Biochemist: How does a nanobody grip a helical surface where acids, lysines and amides surround a few hydrophobic side chains? Burying those polar groups costs hydration unless they find partners. Our target is a coiled coil domain-containing protein from Gammaproteobacteria.

Target sequence: MSKSRDQMVAAIKAQLDETNEMLDDLEKKASKASSDAQAKYEEQIAKLQKQSEEVQTKLTEMAKAGEESWRELLAEAEKMRDAFIHSINYFRSQL

Starting nanobody: QVQLVESGGGVVQTGDSLMLSCTVSGHVSSTSYMGWFRQTPRKQREFVAAISYSGSITIYGNSVKGRFTVSRDNAKNMVYLRMNSLKPEDTAVYFCAVIRLIYDVDDALENVKYWGQGTQVTVSS

In silico complex, binder last:
Amino acid sequence: MSKSRDQMVAAIKAQLDETNEMLDDLEKKASKASSDAQAKYEEQIAKLQKQSEEVQTKLTEMAKAGEESWRELLAEAEKMRDAFIHSINYFRSQL
Amino acid sequence: QVQLVESGGGVVQTGDSLMLSCTVSGHVSSTSYMGWFRQTPRKQREFVAAISYSGSITIYGNSVKGRFTVSRDNAKNMVYLRMNSLKPEDTAVYFCAVIRLIYDVDDALENVKYWGQGTQVTVSS
Repeated sequence: MSKSRDQMVAAIKAQLDETNEMLDDLEKKASKASSDAQAKYEEQIAKLQKQSEEVQTKLTEMAKAGEESWRELLAEAEKMRDAFIHSINYFRSQL
Repeated sequence: QVQLVESGGGVVQTGDSLMLSCTVSGHVSSTSYMGWFRQTPRKQREFVAAISYSGSITIYGNSVKGRFTVSRDNAKNMVYLRMNSLKPEDTAVYFCAVIRLIYDVDDALENVKYWGQGTQVTVSS
């Protein structure tokens, strides 16, 4: 029905897929870290995993929303996506 | 290098319950869903159920909603499908799958990254 909603959902999904690949890379690197460092990496990765799921949940809500409500959800989804991308990039820069 | 091995299939009667298991080996991203599809001859694989890494998000196909339950045990690297109130139309080969991010049942098939070998479930009338 709504081309704009479908386009925005697809754009956010593509960015989330790309960012989730970065998180997957971090998970692989953390699994190879020393045992002393693993607990710290695991804590940070758990926070990133939660952020990813929050964006995924919002994306699902937006995809199911009617014409009047999906634009409000879009603003929330974009905010959460940006926070997730920022968190990922910051953590990668610390490695 | 990801391997998915299903077990628990078999022949059962209408109304019975059955639990399928999937053993997951290799690295699977925590942002991936684990899920189940089923297939009858000459048909495209049908989405059955999926569950997020944390288990906080579960998704079901309309034909199985209320009868089937997907779950996982990350400590054991296992994914399960409990099938209650089985009907002859549930007869199919059931596949475990690793699925990318999905937000709609219709997108699930195109987002599958890895497939299992499949296990046959046959429901007699």

Structural biologist: Every structure and outcome here is computed, with nothing measured at the bench. Numbering runs sequentially along each chain, without an antibody scheme. Mutations are always in the nanobody, and each round is compared with the parent, the best design so far.

Biochemist: We begin with tyrosine 33 to tryptophan in CDR1 and arginine 100 to asparagine in CDR3. What do the original residues touch?

Structural biologist: Tyr33 hydrogen-bonds to the target's Gln56, while Arg100 grazes its Asp17 and Glu21. The predicted effect is negative, and the variant has no reliable pose. Added bulk or the loss of a positive charge near two acids could be responsible.

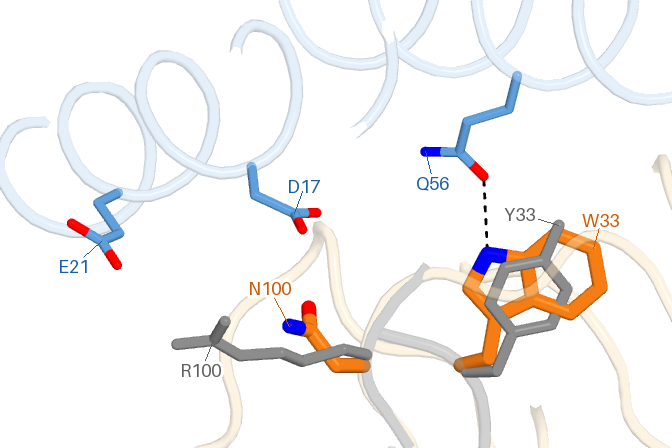
Tyrosine 33 to tryptophan and arginine 100 to asparagine, with old side chains gray, new ones orange, and target Asp17, Glu21 and Gln56 blue. Only one of the repeated predictions is pictured each time, with dashes for its possible hydrogen bonds; the description keeps to bonds found in a majority of the models.

Biochemist: What about tyrosine 103 to leucine, in CDR3?

Structural biologist: The ring lies against the target's Val9, Lys13, Leu59 and Ala63. The mutation is predicted to be neutral, so the parent stays. Leucine keeps only Lys13 and Leu59, but gains elsewhere, including a hydrogen bond from the nanobody's Ile102 backbone to Gln56, may compensate.

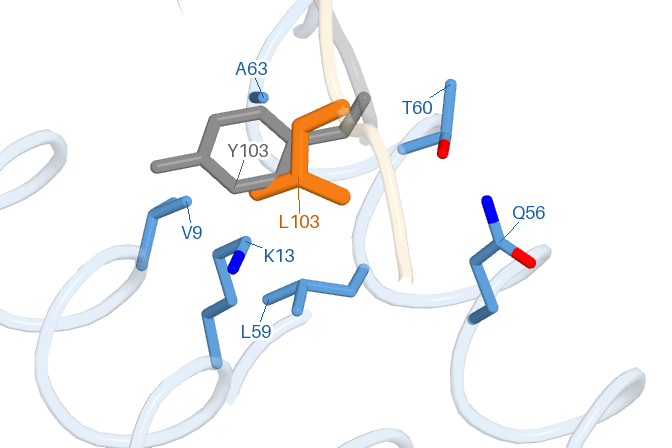
Tyrosine 103 to leucine, with target Val9, Lys13, Leu59 and Ala63.

Biochemist: And serine 29 to glutamate, in CDR1?

Structural biologist: Ser29 rests on the target's Asp24. The predicted effect is strongly negative, with no dependable placement of the nanobody. A carboxylate here is probably repelled by Asp24 and nearby Glu27.

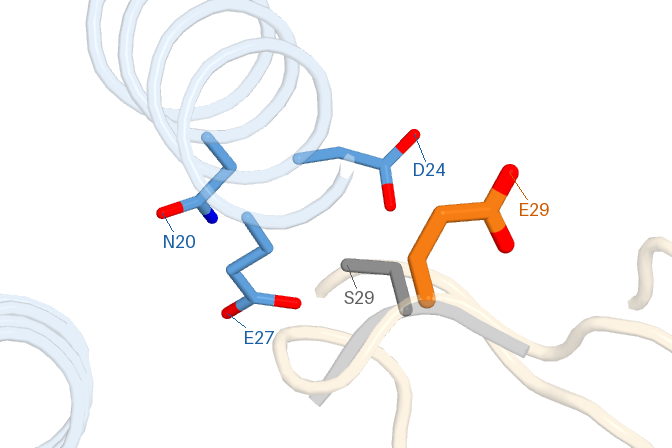
Serine 29 to glutamate, with target Asn20, Asp24 and Glu27.

Biochemist: How does leucine 101 to serine fare, in CDR3?

Structural biologist: Leu101 packs against the target's Lys13, Leu16 and Gln56. The change is predicted to be beneficial and enters the parent. Ser101 hydrogen-bonds to Asp17 and makes a backbone hydrogen bond with Lys13. A small hydroxyl apparently suits this charged spot better than a branched hydrocarbon.

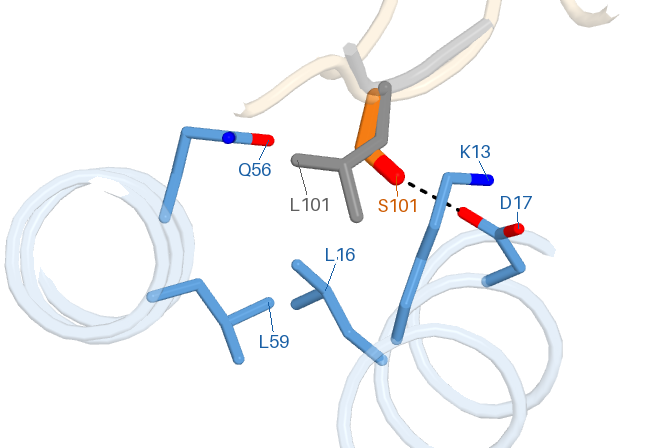
Leucine 101 to serine, with target Lys13, Leu16, Asp17 and Gln56.

Biochemist: Now serine 52 to threonine and serine 54 to aspartate in CDR2, with asparagine 111 to glutamate in CDR3.

Structural biologist: Ser52 brushes the target's Glu53, Ser54 hydrogen-bonds to it, and Asn111 hydrogen-bonds to its Lys13. Together these are predicted to be strongly deleterious, leaving no credible pose. Replacing a donor to Glu53 with an acid is a plausible cause, though no mutation is isolated.

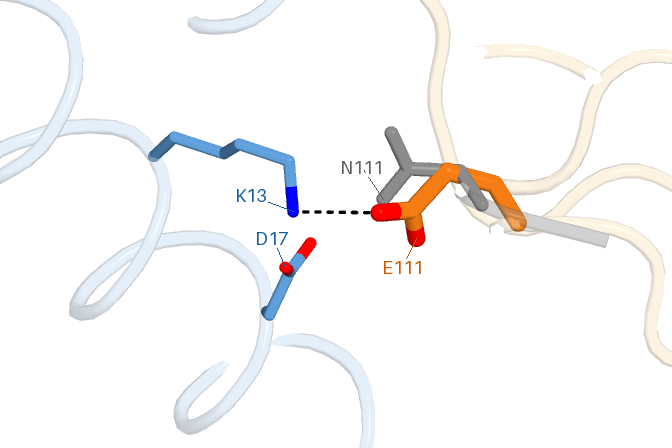
Asparagine 111 to glutamate, with target Lys13 and Asp17.

Biochemist: What of serine 52 to asparagine, tyrosine 53 to arginine and serine 56 to arginine, all in CDR2?

Structural biologist: Ser52 skims the target's Glu53, Tyr53 skims Gln49 and Glu53, and Ser56 hydrogen-bonds to Glu53. The predicted effect is positive, and all three carry forward. Arg56 packs against Glu53 and forms a salt bridge with it, Asn52 remains peripheral, and Arg53 has no lasting contact. The nanobody's Ile57 gains packing on Gln56, while Ser30 loses a backbone hydrogen bond to Glu27. Charge complementarity is a likely explanation, but the credit belongs to the set.

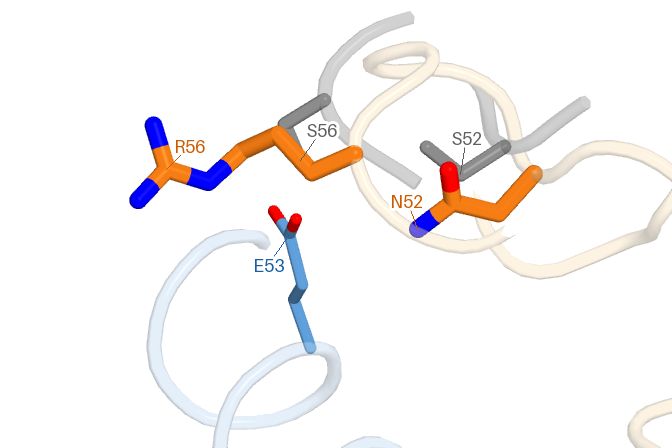
Serine 56 to arginine and serine 52 to asparagine, with target Glu53.

Biochemist: Take tyrosine 33 to threonine, tyrosine 103 to glutamate and asparagine 111 to lysine.

Structural biologist: Tyr33 now packs on the target's Gln56, Tyr103 covers the patch around Leu59, and Asn111 bonds to Lys13. A large negative effect is predicted, and the pose becomes uncertain. Lysine facing Lys13, or a carboxylate on a largely hydrophobic patch, could each be costly.

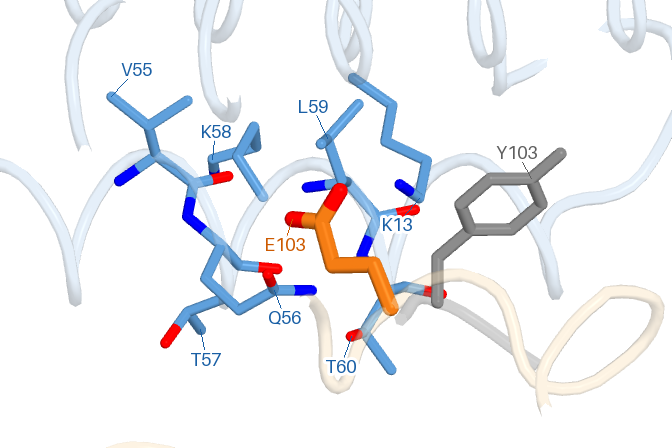
Tyrosine 103 to glutamate, overlaid on the parent's pose, with target Lys13, Gln56 and Leu59.

Biochemist: And asparagine 52 to serine with isoleucine 57 to lysine, in CDR2?

Structural biologist: Asn52 hardly reaches the target's Glu53, whereas Ile57 sits against Gln56 and Thr57. The pair is predicted to be highly deleterious, with no trustworthy pose. Since earlier parents accommodate Ser52, I suspect the exchange of compact packing for a flexible, charged lysine.

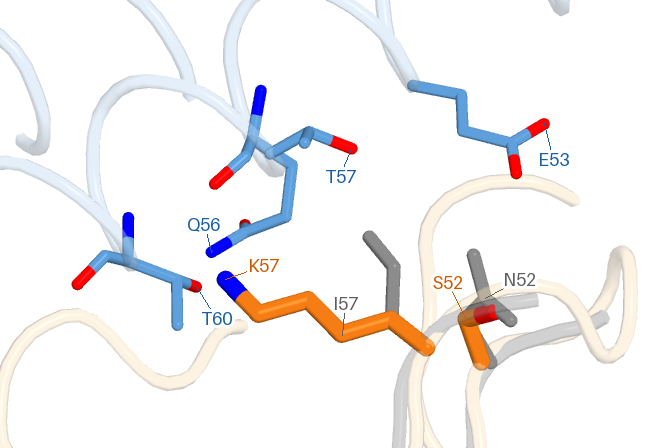
Isoleucine 57 to lysine and asparagine 52 to serine, overlaid on the parent's pose, with target Glu53, Gln56 and Thr57.

Biochemist: Next come threonine 31 to isoleucine in CDR1, arginine 56 to lysine and serine 101 to threonine.

Structural biologist: Thr31 touches the target's Asn20, Arg56 pairs with Glu53, and Ser101 bonds to Lys13 and Asp17. Here the predicted effect is negative. Ile31 adds packing on Leu23, Gln49 and Ser52, and Thr101 packs on Lys13 and Leu16 while still bonding to Asp17. However, Lys56 loses the salt bridge, and Ile102 loses its backbone bond to Gln56. Those losses may outweigh both the packing and new polar contacts elsewhere.

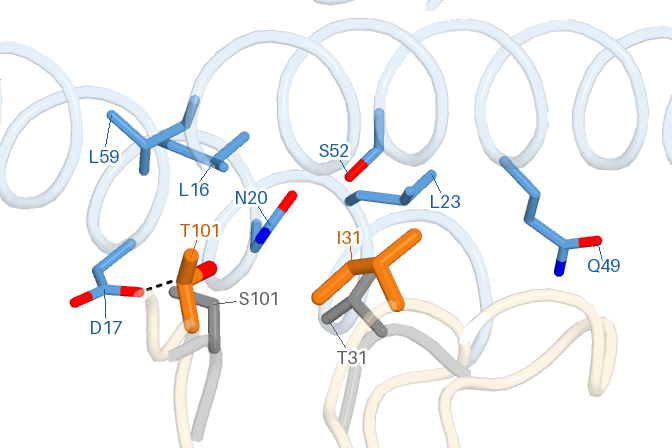
Serine 101 to threonine and threonine 31 to isoleucine, with target Leu16, Asp17, Asn20 and Leu23.

Biochemist: What happens with tyrosine 103 to serine?

Structural biologist: Tyr103 still spans the target's Val9, Lys13, Leu59 and Ala63. The predicted effect is neutral, and tyrosine stays. Serine touches only Leu59. Taken with the leucine result, this suggests that the ring contributes less than its footprint implies.

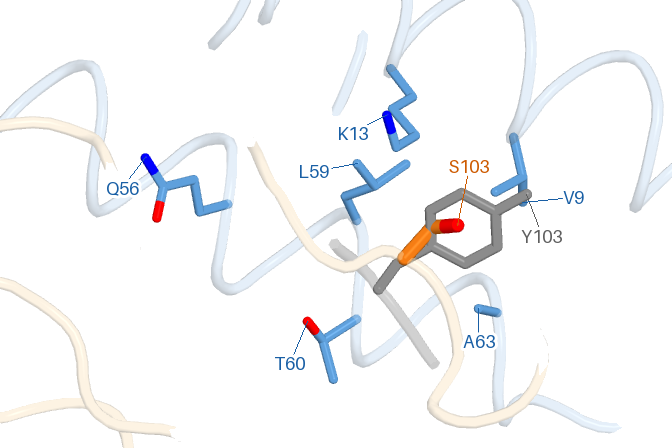
Tyrosine 103 to serine, with target Val9, Lys13, Leu59 and Ala63.

Biochemist: Consider serine 29 to asparagine, tyrosine 33 to serine and arginine 56 to histidine.

Structural biologist: The parent's residues meet the target's Asp24, Gln56 and Glu53, respectively. This combination is predicted to be severely deleterious and yields no convincing pose. Histidine, shorter and mostly uncharged, probably cannot maintain the salt bridge, though the other mutations may contribute.

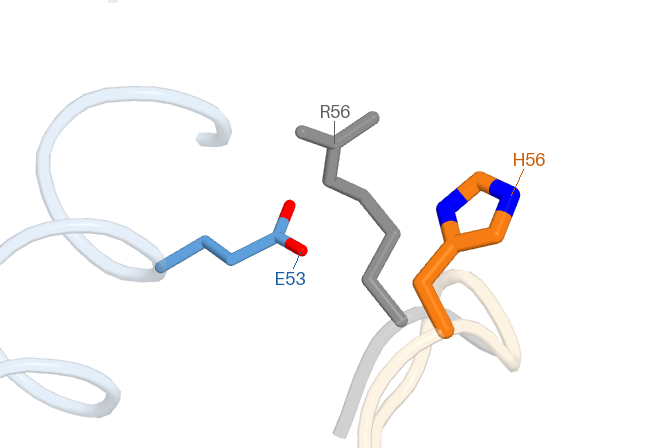
Arginine 56 to histidine, overlaid on the parent's pose, with target Glu53.

Biochemist: And asparagine 52 to glutamine alone?

Structural biologist: Asn52 makes only glancing contact with the target's Glu53. The predicted effect is negative. Gln52 is equally peripheral, but Ser54 and Arg56 lose their bonds to Glu53. Although Ser54 and Tyr103 find other contacts, the extra methylene seems to unsettle the network around that acid.

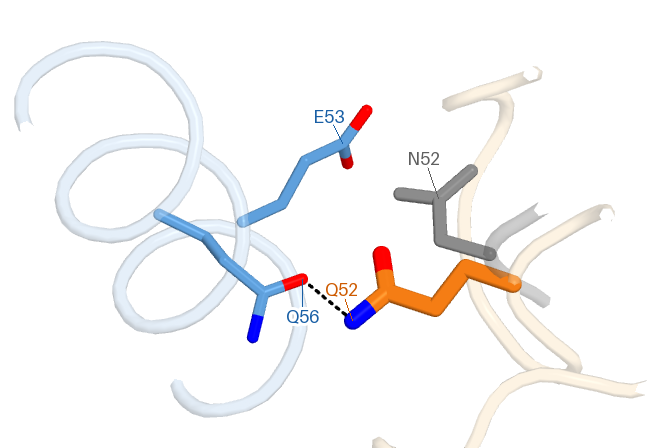
Asparagine 52 to glutamine, with target Glu53 and Gln56.

Biochemist: How about serine 30 to asparagine in CDR1, tyrosine 33 to histidine and serine 54 to histidine?

Structural biologist: Ser30 hydrogen-bonds to the target's Glu27 and Gln49, Tyr33 leans on Gln56, and Ser54 bonds to Glu53. The predicted effect is sharply negative. The nanobody adopts a different pose, with His33 bonding to Glu27, His54 bonding to Asp24, and Asn30 grazing Lys13, Asp17 and Gln56. Larger residues may not fit where the serines sat.

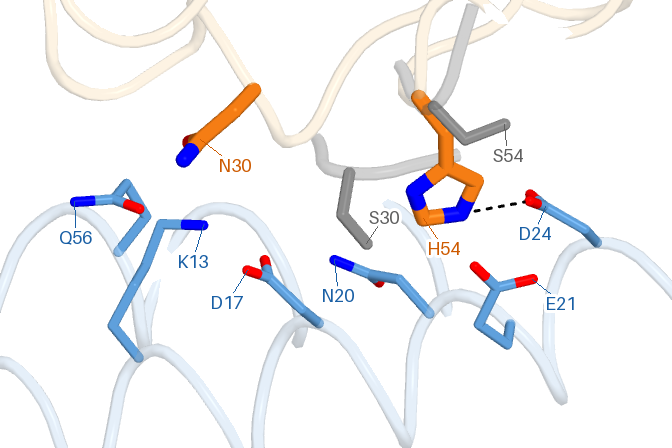
Serine 30 to asparagine and serine 54 to histidine, with the parent overlaid on the variant's pose and target Lys13, Asp17 and Asp24 shown.

Biochemist: Suppose we pair serine 29 to asparagine with tyrosine 33 to leucine.

Structural biologist: Ser29 contacts the target's Asp24, and Tyr33 its Gln56. The pair is predicted to be beneficial and joins the parent. Asn29 stays against Asp24, Leu33 has no persistent target contact, and the nanobody's Lys113 gains a salt bridge with Glu21. A subtle repositioning may help, but the mutated residues' own contacts do not explain the gain.

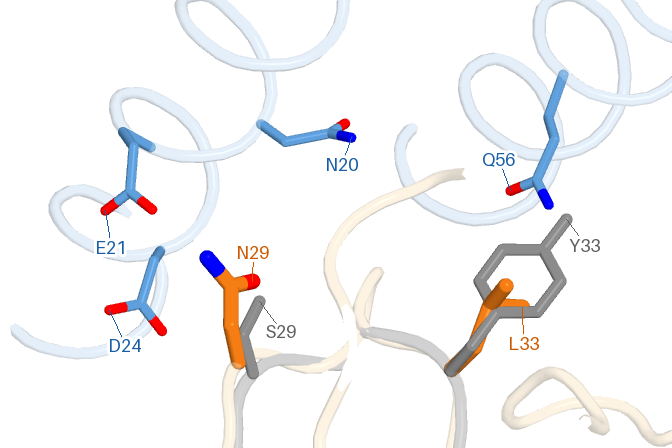
Serine 29 to asparagine and tyrosine 33 to leucine, with target Glu21, Asp24 and Gln56.

Biochemist: What about isoleucine 102 to threonine, in CDR3?

Structural biologist: Ile102 lightly touches the target's Gln56 and Thr60. The mutation is predicted to be strongly deleterious. Thr102 grazes Lys13 instead, Ser101 and Asn111 lose hydrogen bonds to that lysine, and His27 loses packing on Asp24. Isoleucine may support the loop shape that positions its neighbors.

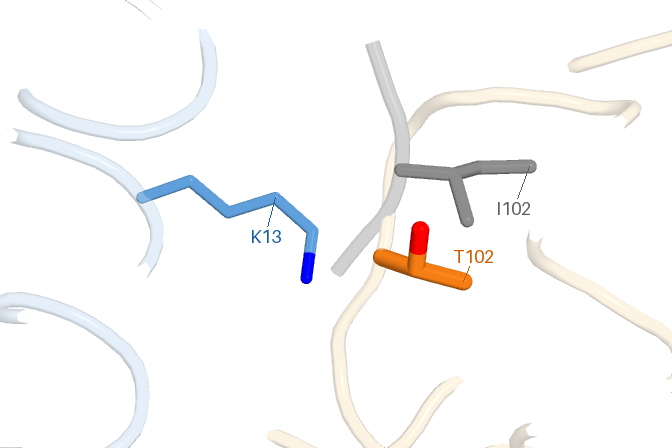
Isoleucine 102 to threonine, with target Lys13.

Biochemist: And asparagine 111 to aspartate?

Structural biologist: Asn111 hydrogen-bonds to the target's Lys13. The predicted effect is positive, so aspartate is kept. It forms a salt bridge with Lys13, which apparently outweighs the nearby like charge of Asp17. Ser101 now reaches Lys13 through a side-chain bond, and Arg100 packs on Asp17, perhaps easing the repulsion. Glutamate at this position came with other mutations, so its own effect remains unknown.

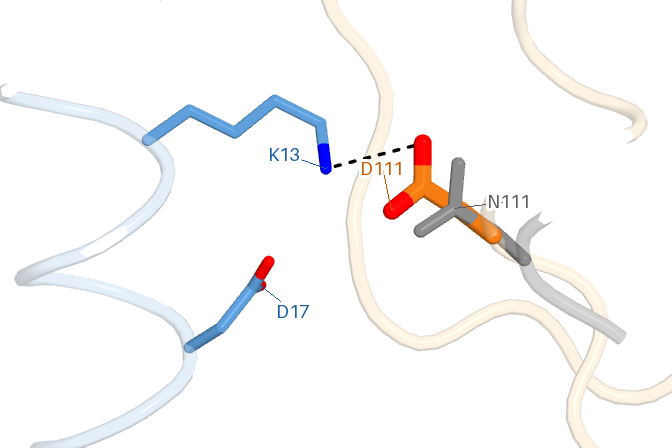
Asparagine 111 to aspartate, with target Lys13 and Asp17.

Biochemist: Which design comes out best overall?

Structural biologist: This one, carrying Asn29, Leu33, Asn52, Arg53, Arg56, Ser101 and Asp111. It is predicted to be far better than the start, with a confidently modelled interface.

Final nanobody: QVQLVESGGGVVQTGDSLMLSCTVSGHVNSTSLMGWFRQTPRKQREFVAAINRSGRITIYGNSVKGRFTVSRDNAKNMVYLRMNSLKPEDTAVYFCAVIRSIYDVDDALEDVKYWGQGTQVTVSS

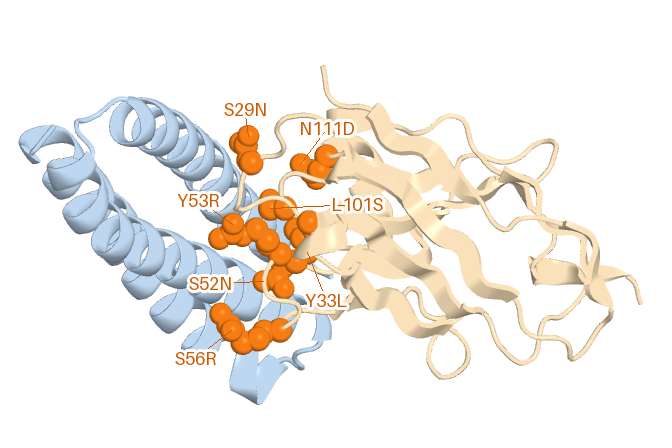
The final complex, with the target pale blue, the nanobody pale orange, and side chains that differ from the start as orange spheres.

Biochemist: So what does this target want from a binder?

Structural biologist: The predictions favor well-placed polar partners. The target's Glu53 takes hydrogen bonds from Asn52 and Ser54 and a salt bridge from Arg56. Its Lys13 and Asp17 suit a small hydroxyl at 101, with Asp111 pairing to the lysine. Along the acidic stretch, His27 bonds to Asp24, Asn29 and Lys113 engage Glu21, and Ser30 links Glu27 and Gln49.

Isoleucine is favored at 102, probably for loop shape, and less certainly at 57 for packing. Position 103 tolerates leucine or serine, and 33 needs no aromatic ring. The predictions argue against glutamate at 29, glutamine at 52 and threonine at 102. With less certainty, since these mutations came in groups, they also discourage an acid facing Glu53, a lysine facing Lys13, and replacing Arg56.